Substitutions in a minibinder against a DsrE family protein

The target was a bacterial DsrE family protein.

Target sequence: MKSEETECPESSAMEAVSRGDFLRTIGMGLGAAGLAGLMGGQAFAGDPEGKGKYVIVITNGGNDPNRAVFALLMAQVVADKGWGKLHVWMTLEGAELANSNKAGRIESPIFKKFGNAESIMKKLKDKGAWFGVCPPCAEYAGAVGGDKFDFVEKAAGDWLMKNIQDSWVLWM

Starting binder: MSEKERALRFLREEEREMFAVLRKVLELAEENEIVFYEKNGIGMAASRERAEEFKEEFSEFFREMREELQ

This is the structural model for those sequences.
């Protein structure tokens, strides 16, 4: 992997930001055993409720409210258009969105008219969106027990990998 | 700058970045293979067929967002 990338700027950029960050996002909390499930050999065990066609992974919270809210607004368009089954998975700093005491204070300075993160998440929930949060990230974000929204499930990265082959996956 | 103007600038910048990531996924995708690519905190994972659907869906998303900001 690393041995052939040193000469191309795009290869270097991809190497610098791509697989390490992506695998850390997905494999956090489950360790290397969860990452071993990345192989395409899991195609036959996809989401039993149909296609799980849309997965939006949110990696930002209060640290970058513009991107956090923007990711939720992308999810809202998917839901409003009825494109398919919508899954929103919060990880890394995005786990703050699962905290029922913090999400209402996460508001984008440039998207104020669309509301704070909590209000958008609740609209998405009412439209049938599934919400999950990476368990160790939830602990760091204080989204535990009564401080985690009831509608947000704990879901480790292996859930995502089991669903990735039949999904539209975007993270930001 | 107004909130609307800042939001439209953000949309333009994010659109450029998201389509650049999508273009790389399409360039790297081989038949019957899932490809993922990430740059500047934006990433995608899809097969070639699914990535082609992303083009239309991203265009629709950005059109909707601009209309909402009007």
């Amino acid at each position: 992997m690393k041995s052939e990338e040193t000469e191309c700027p795009e290869s270097s950029a991809m190497e610098a930001v791509s697989r390490g960050d992506f695998l850390r996002t997905i494999g956090m909390g489950l360790g290397a055993a969860g990452l071993a499930g990345l192989m395409g050999g899991q195609a036959f065990a996809g989401d039993p409720e149909g296609k799980g066609k849309y997965v939006i992974v949110i990696t930002n919270g209060g640290n970058d409210p513009n991107r956090a809210v923007f990711a939720l607004l992308m999810a809202q368009v998917v839901a409003d258009k009825g494109w398919g089954k919508l899954h929103v998975w919060m990880t890394l700093e995005g786990a703050e969105l699962a905290n029922s005491n913090k999400a209402g204070r996460i508001e984008s300075p440039i998207f104020k008219k669309f509301g704070n993160a909590e209000s958008i998440m609740k609209k998405l929930k009412d439209k049938g969106a599934w919400f999950g949060v990476c368990p160790p990230c939830a602990e760091y974000a204080g989204a535990v027990g009564g401080d985690k929204f009831d509608f947000v499930e704990k879901a480790a990265g292996d859930w995502l990998m089991k669903n990735i082959q039949d999904s539209w996956v975007l993270w930001m | 700058m107004s909130e609307k103007e800042r939001a439209l600038r953000f949309l333009r910048e994010e659109e450029r970045e998201m389509f650049a990531v999508l273009r790389k996924v399409l360039e790297l995708a081989e038949e019957n293979e899932i490809v993922f690519y990430e740059k500047n905190g934006i990433g995608m994972a899809a097969s070639r067929e699914r990535a082609e659907e992303f083009k239309e869906e991203f265009s629709e998303f950005f059109r909707e967002m601009r209309e909402e900001l009007q």

All structures and outcomes here were predicted by a model, and none was measured.

The first mutant carried Glu3→Gln, Lys39→Val, Glu57→Val and Met65→Gln, which sharply lowered predicted affinity. In the starting design, which remained the incumbent, helix 2 residue Glu57 hydrogen-bonded to target Tyr54 and Trp168, something valine's side chain cannot do. Met65 had nestled against target Leu73, Phe111 and Phe114, whereas the polar glutamine only grazed Phe114. The binder shifted, and both losses plausibly contributed.

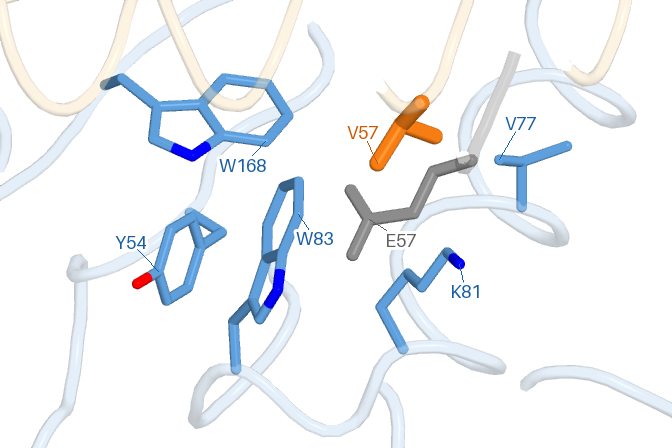
Glu57→Val near target Tyr54, Trp83 and Trp168, with the old side chain gray, the new one orange and target residues blue. These views use one predicted model apiece and draw its polar contacts as dashes; a bond that most other predictions lack is treated as absent in the text.

Against the incumbent, Lys39→Tyr, Asn40→Leu and Glu64→Asp were predicted to leave a far poorer binder. No reliable complex emerged, so only the old contacts offered clues. Binder Asn40 had made a backbone hydrogen bond with target Arg67, and Glu64 a salt bridge with target Lys81, but neither clearly explained the result.

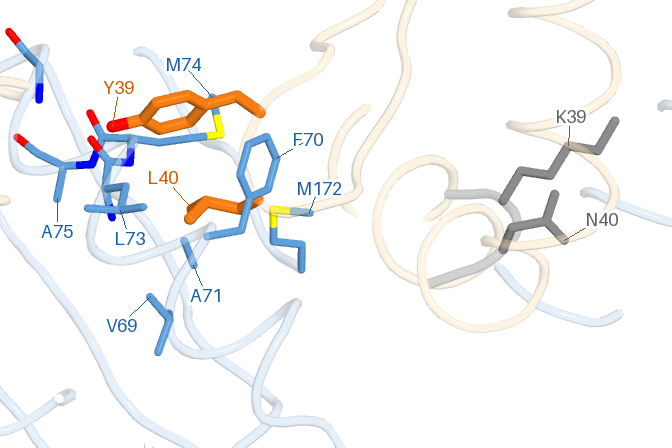
Asn40→Leu and Lys39→Tyr, overlaid on the earlier pose, with target Phe70, Met74 and Met172.

The mutant with Ala7→Arg, Gly43→Leu, Met44→Leu and Glu64→Lys was modelled to bind far worse and could not be placed confidently. Binder Gly43, in strand 2, had paired backbone to backbone with target Trp171, where a side chain might not fit. Lysine at binder position 64 would also face the like charge of target Lys81.

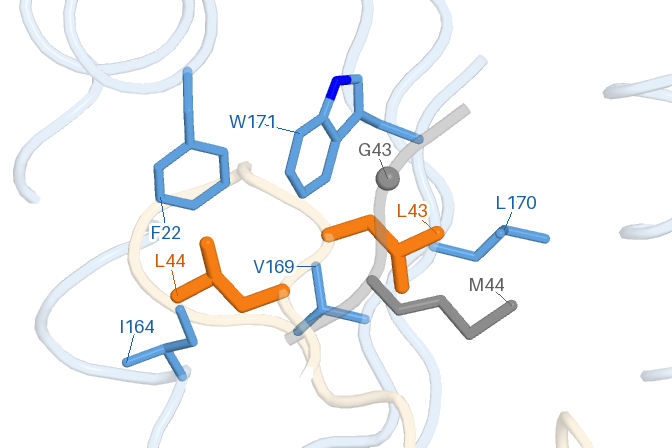
Gly43→Leu and Met44→Leu, overlaid on the earlier pose, with target Leu170 and Trp171.

Arg6→Lys, Ala7→Pro, Leu11→Asp and Gly41→Glu together cut predicted affinity steeply, leaving the binding mode uncertain. In helix 1, Ala7 had rested on target Ile110 and Phe111, and Leu11 on target Phe70 and Phe111. Proline disrupts helices and aspartate is costly to bury among aromatic rings, so either could have been responsible.

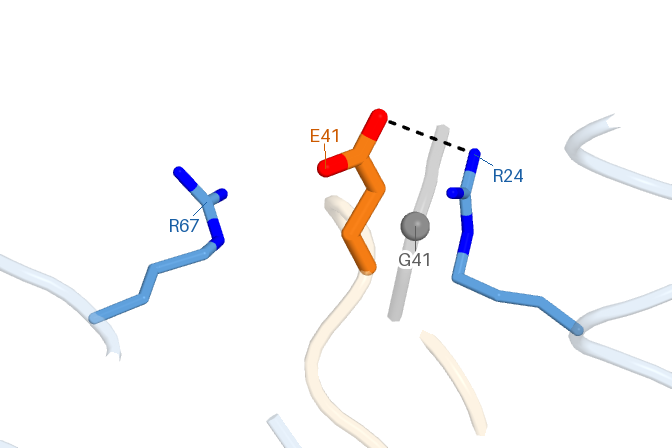
Gly41→Glu with target Arg24 and Arg67.

Ala7→Val, Ala45→Gln and Phe54→Met gave a much poorer predicted binder than the incumbent, with no dependable pose. Binder Ala45 had paired with the backbone of target Val169, and binder Phe54 had leaned on target Trp168. Branched valine may have crowded the helix 1 contact, though nothing isolated it.

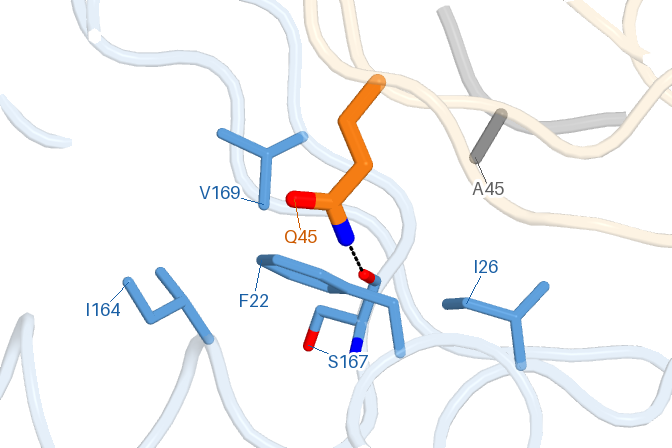
Ala45→Gln with target Ile164, Ser167 and Val169.

With Leu11→Ile, Phe54→Tyr and Glu60→Gln, the design was expected to bind far worse, and its position was unresolved. These were chemically modest substitutions. Glutamine could not keep Glu60's salt bridge to target Lys81, and isoleucine might fit target Phe70 and Phe111 less well, but the cause stayed unclear.

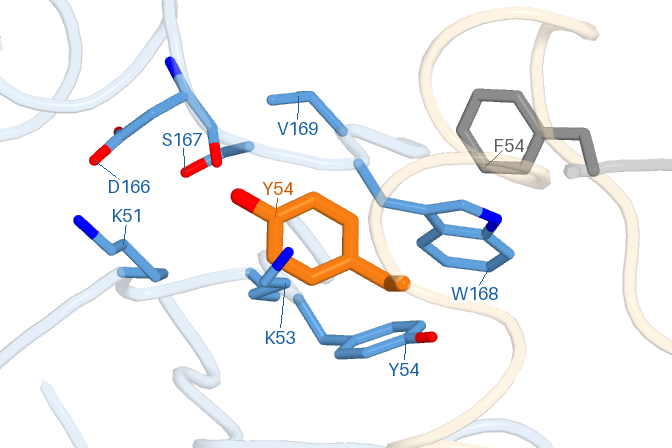
Phe54→Tyr in the binder, overlaid on the earlier pose, with target Lys53 and Trp168.

Combining Arg6→Ala, Glu14→Lys, Ala45→Arg and Phe61→Met greatly reduced computed affinity. Glu14 in helix 1 had formed a salt bridge with target Arg67, and lysine put a positive charge there instead, a likely penalty. Binder Arg45 gained hydrogen bonds to the target backbone, but the pose moved, and binder Asn40 and Ile42 lost hold of Arg67.

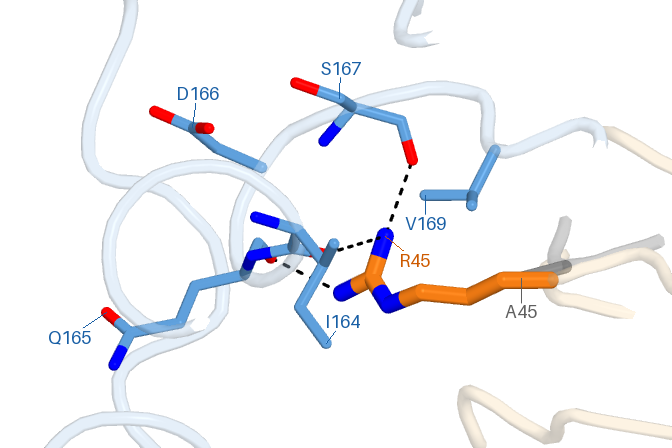
Ala45→Arg with target Ile164, Gln165, Ser167 and Val169.

Relative to the incumbent, Lys39→Phe, Arg50→Gln and Glu57→Gly were predicted to make a far weaker binder. In helix 2, Gln50 removed a like-charge approach to target Lys53 and hydrogen-bonded to the backbone of target Ser167. Gly57, however, gave up the bonds to target Tyr54 and Trp168, and glycine also destabilizes helices, which probably outweighed that gain.

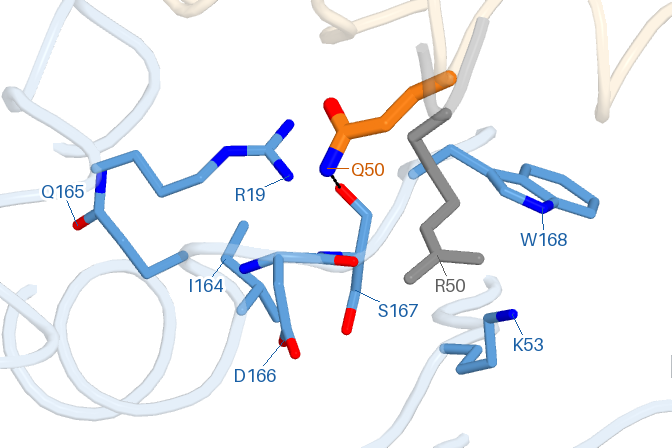
Arg50→Gln with target Lys53, Ser167 and Trp168.

The mutant bearing Glu14→Tyr, Lys24→Met, Glu38→Gly and Arg50→Glu was predicted to bind much worse and yielded no trustworthy complex. Binder Glu50 might have suited target Lys53, but tyrosine could have been too bulky beside target Arg67 and Phe70, and glycine may have loosened the binder's first strand.

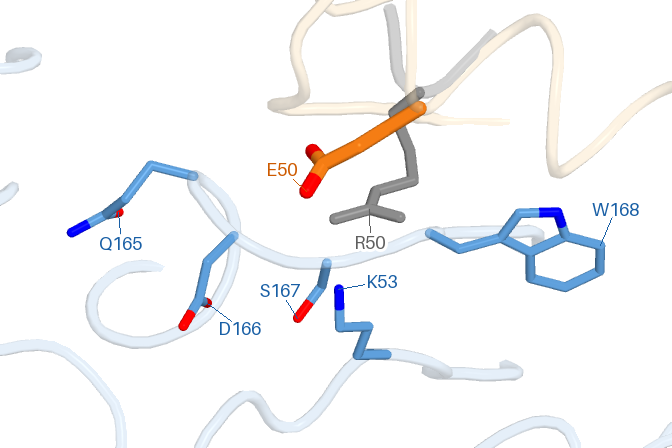
Arg50→Glu, overlaid on the earlier pose, with target Lys53 and Asp166.

Lys24→Arg, Glu38→Arg and Phe61→Gly lowered modelled affinity drastically, again without a credible pose. Binder Arg38 could in principle have complemented target Asp21. Phe61 in helix 2, though, had covered target Phe70, Met74 and Val77, and glycine would leave that hydrophobic surface bare.

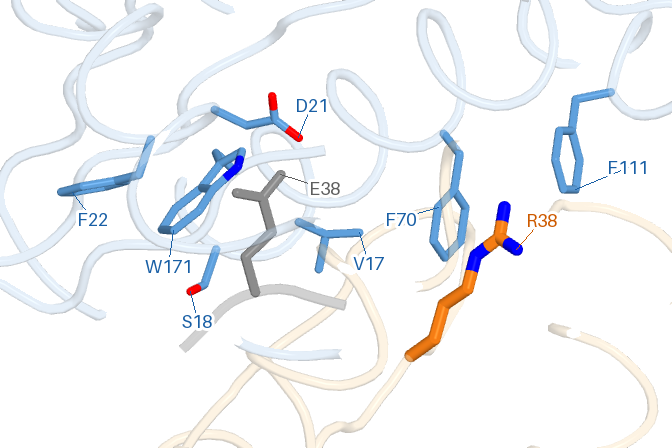
Glu38→Arg, overlaid on the earlier pose, with target Ser18 and Asp21.

Against the incumbent, Glu14→Met, Glu57→Gln, Phe61→Met and Met65→Leu were predicted to leave a better binder, and this mutant became the incumbent. Met14 gave up the salt bridge to target Arg67 but lay against target Phe70 and Met172. Gln57 kept a hydrogen bond to target Tyr54. Flexible Met61 left Phe70 and reached target Trp83 and Trp168, while Leu65 settled onto target Phe70 and Val77. Better hydrophobic fit was a reasonable inference, although no single substitution could be credited.

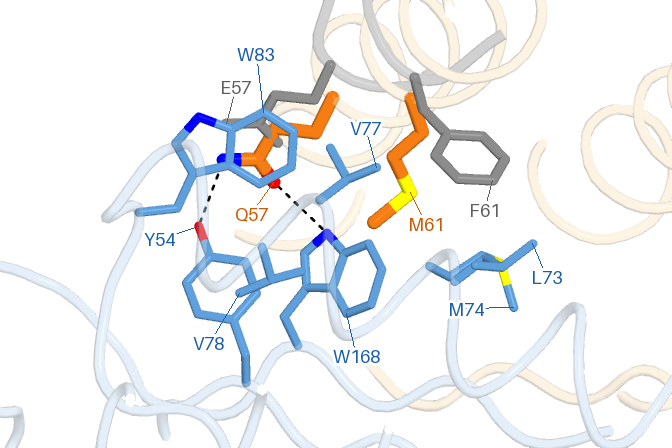
Phe61→Met and Glu57→Gln with target Tyr54, Met74, Val77, Trp83 and Trp168.

Versus the new incumbent, the mutant with Phe10→Ile, Glu17→Leu, Glu33→Gln and Phe36→Leu was modelled to bind far worse, and its pose shifted. Binder Phe10 had spanned target Asn66, Phe70, Ile110 and Phe111, whereas isoleucine reached only Ile110. Leu17 lost the salt bridge that Glu17 made with target Arg67, and Leu36 lost the contact with target Trp171. Helix 1 in particular seemed less well anchored.

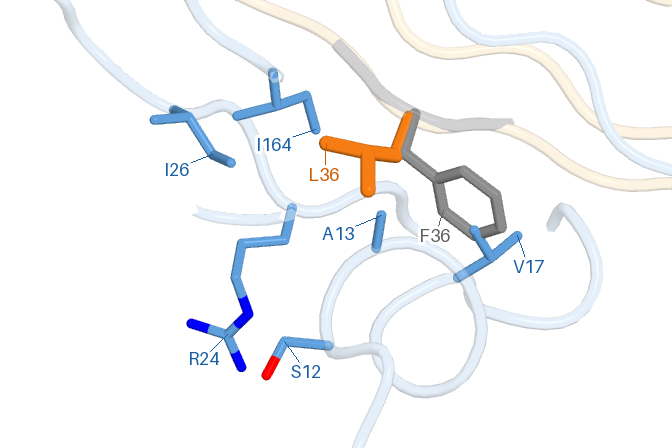
Phe36→Leu, with the old binder overlaid on the new pose, near target Ile26 and Ile164.

Tyr37→Val, Asn40→Glu and Ala45→Arg left predicted affinity about unchanged and were not kept. Binder position 37 made no lasting contact, and the backbone bonds from positions 40 and 45 to target Arg67 and Val169 survived. Arg45 added bonds to the backbone of target Ile164 and Gln165, perhaps offset by lost packing on target Leu170. Arginine at 45 was thus tolerated in this setting.

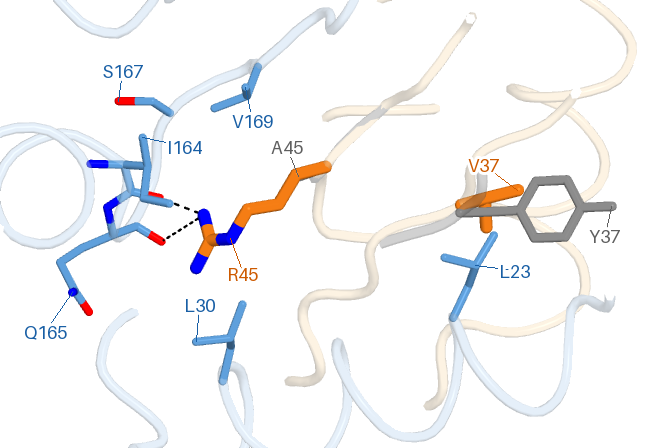
Ala45→Arg and Tyr37→Val, with the old binder overlaid on the new pose, near target Ile164, Gln165 and Val169.

Glu3→Leu, Glu33→Tyr, Gly43→Asn and Phe58→His made a far poorer predicted binder than the incumbent, with no convincing placement. Binder Glu3 had hydrogen-bonded to the backbone of target Lys112, and Phe58 had touched target Trp168 and Leu170. This was another poor result with Gly43 replaced, consistent with little room at the strand pairing.

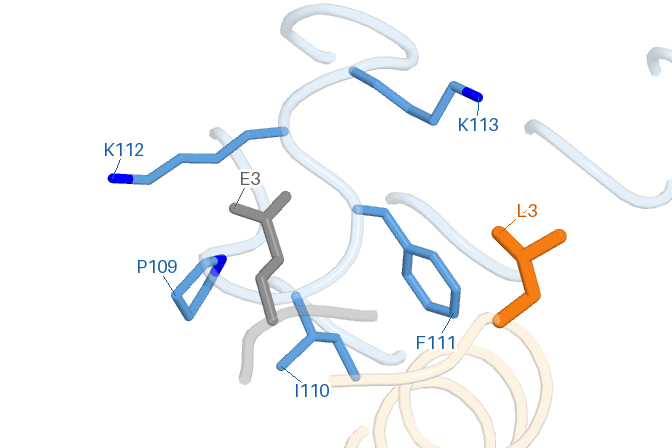
Glu3→Leu, overlaid on the earlier pose, with target Ile110 and Lys112.

The mutant with Met18→Gln, Phe54→Met and Phe58→Val was predicted to bind better and became the incumbent. In helix 1, Gln18 kept contact with target Met74 and Leu170 but lost Phe70 and Met172. In helix 2, Val58 no longer touched the target steadily, while Met54 lay on target Trp168 and Leu170, and binder Ala46 also reached Trp168. Smaller side chains may have eased crowding, but the contacts alone did not explain the gain.

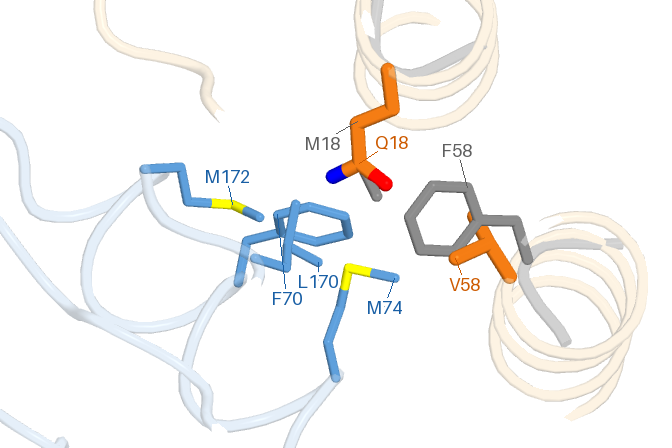
Met18→Gln and Phe58→Val, with the old binder overlaid on the new pose, near target Met74 and Leu170.

Arg50→Tyr, Glu64→Asp and Leu65→Phe lowered predicted affinity and were discarded. Tyr50 lost arginine's hydrogen bond to the backbone of target Lys53. Asp64 kept the salt bridge to target Lys81 but no longer reached target Val77. Phe65 spread onto target Met74 and Phe111, yet binder Leu11 lost Phe111, suggesting that the larger ring displaced a useful contact.

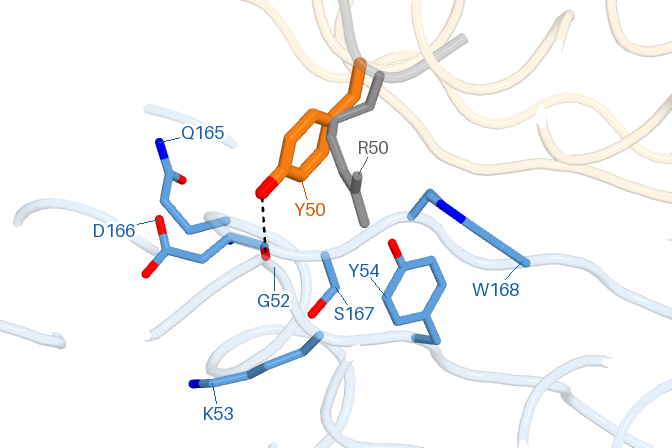
Arg50→Tyr with target Lys53, Asp166 and Ser167.

The best design overall carried Glu14→Met, Met18→Gln, Phe54→Met, Glu57→Gln, Phe58→Val, Phe61→Met and Met65→Leu. It was predicted to bind better than the start, with a confidently modelled interface.

Final binder: MSEKERALRFLREMEREQFAVLRKVLELAEENEIVFYEKNGIGMAASRERAEEMKEQVSEMFRELREELQ

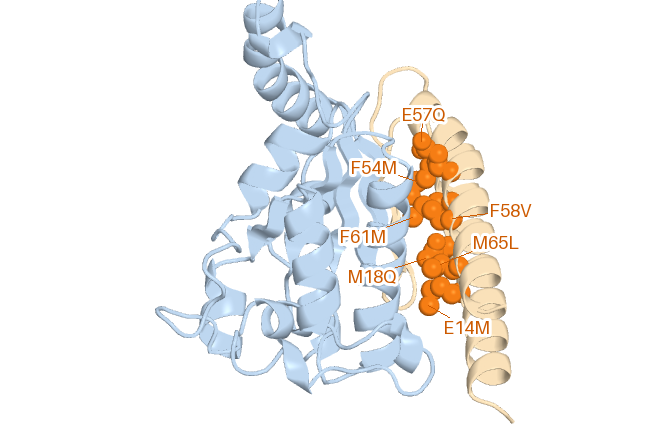
The final complex, with the target pale blue, the binder pale orange and substituted side chains as orange spheres.

The predictions favored a binder that covered the target's hydrophobic surface with well-fitted side chains: Ala7, Phe10, Leu11 and Met14 around target Phe70, Ile110 and Phe111, and Met54, Met61 and Leu65 across target Met74, Val77, Trp168 and Leu170. They also favored strand pairing from binder Gly43 and position 45 to target Trp171 and Val169. The preferred polar contacts were Glu17 facing target Arg67, Glu60 and Glu64 facing target Lys81, and a hydrogen-bonding side chain at binder position 57 facing target Tyr54.

Since substitutions always came in groups, the cautions were inferences too. The predictions argued against positive charges facing target Arg67 or Lys81, polar residues at binder positions 11 and 65, glycine or proline in the contacting helices, and added bulk at binder positions 7 and 43.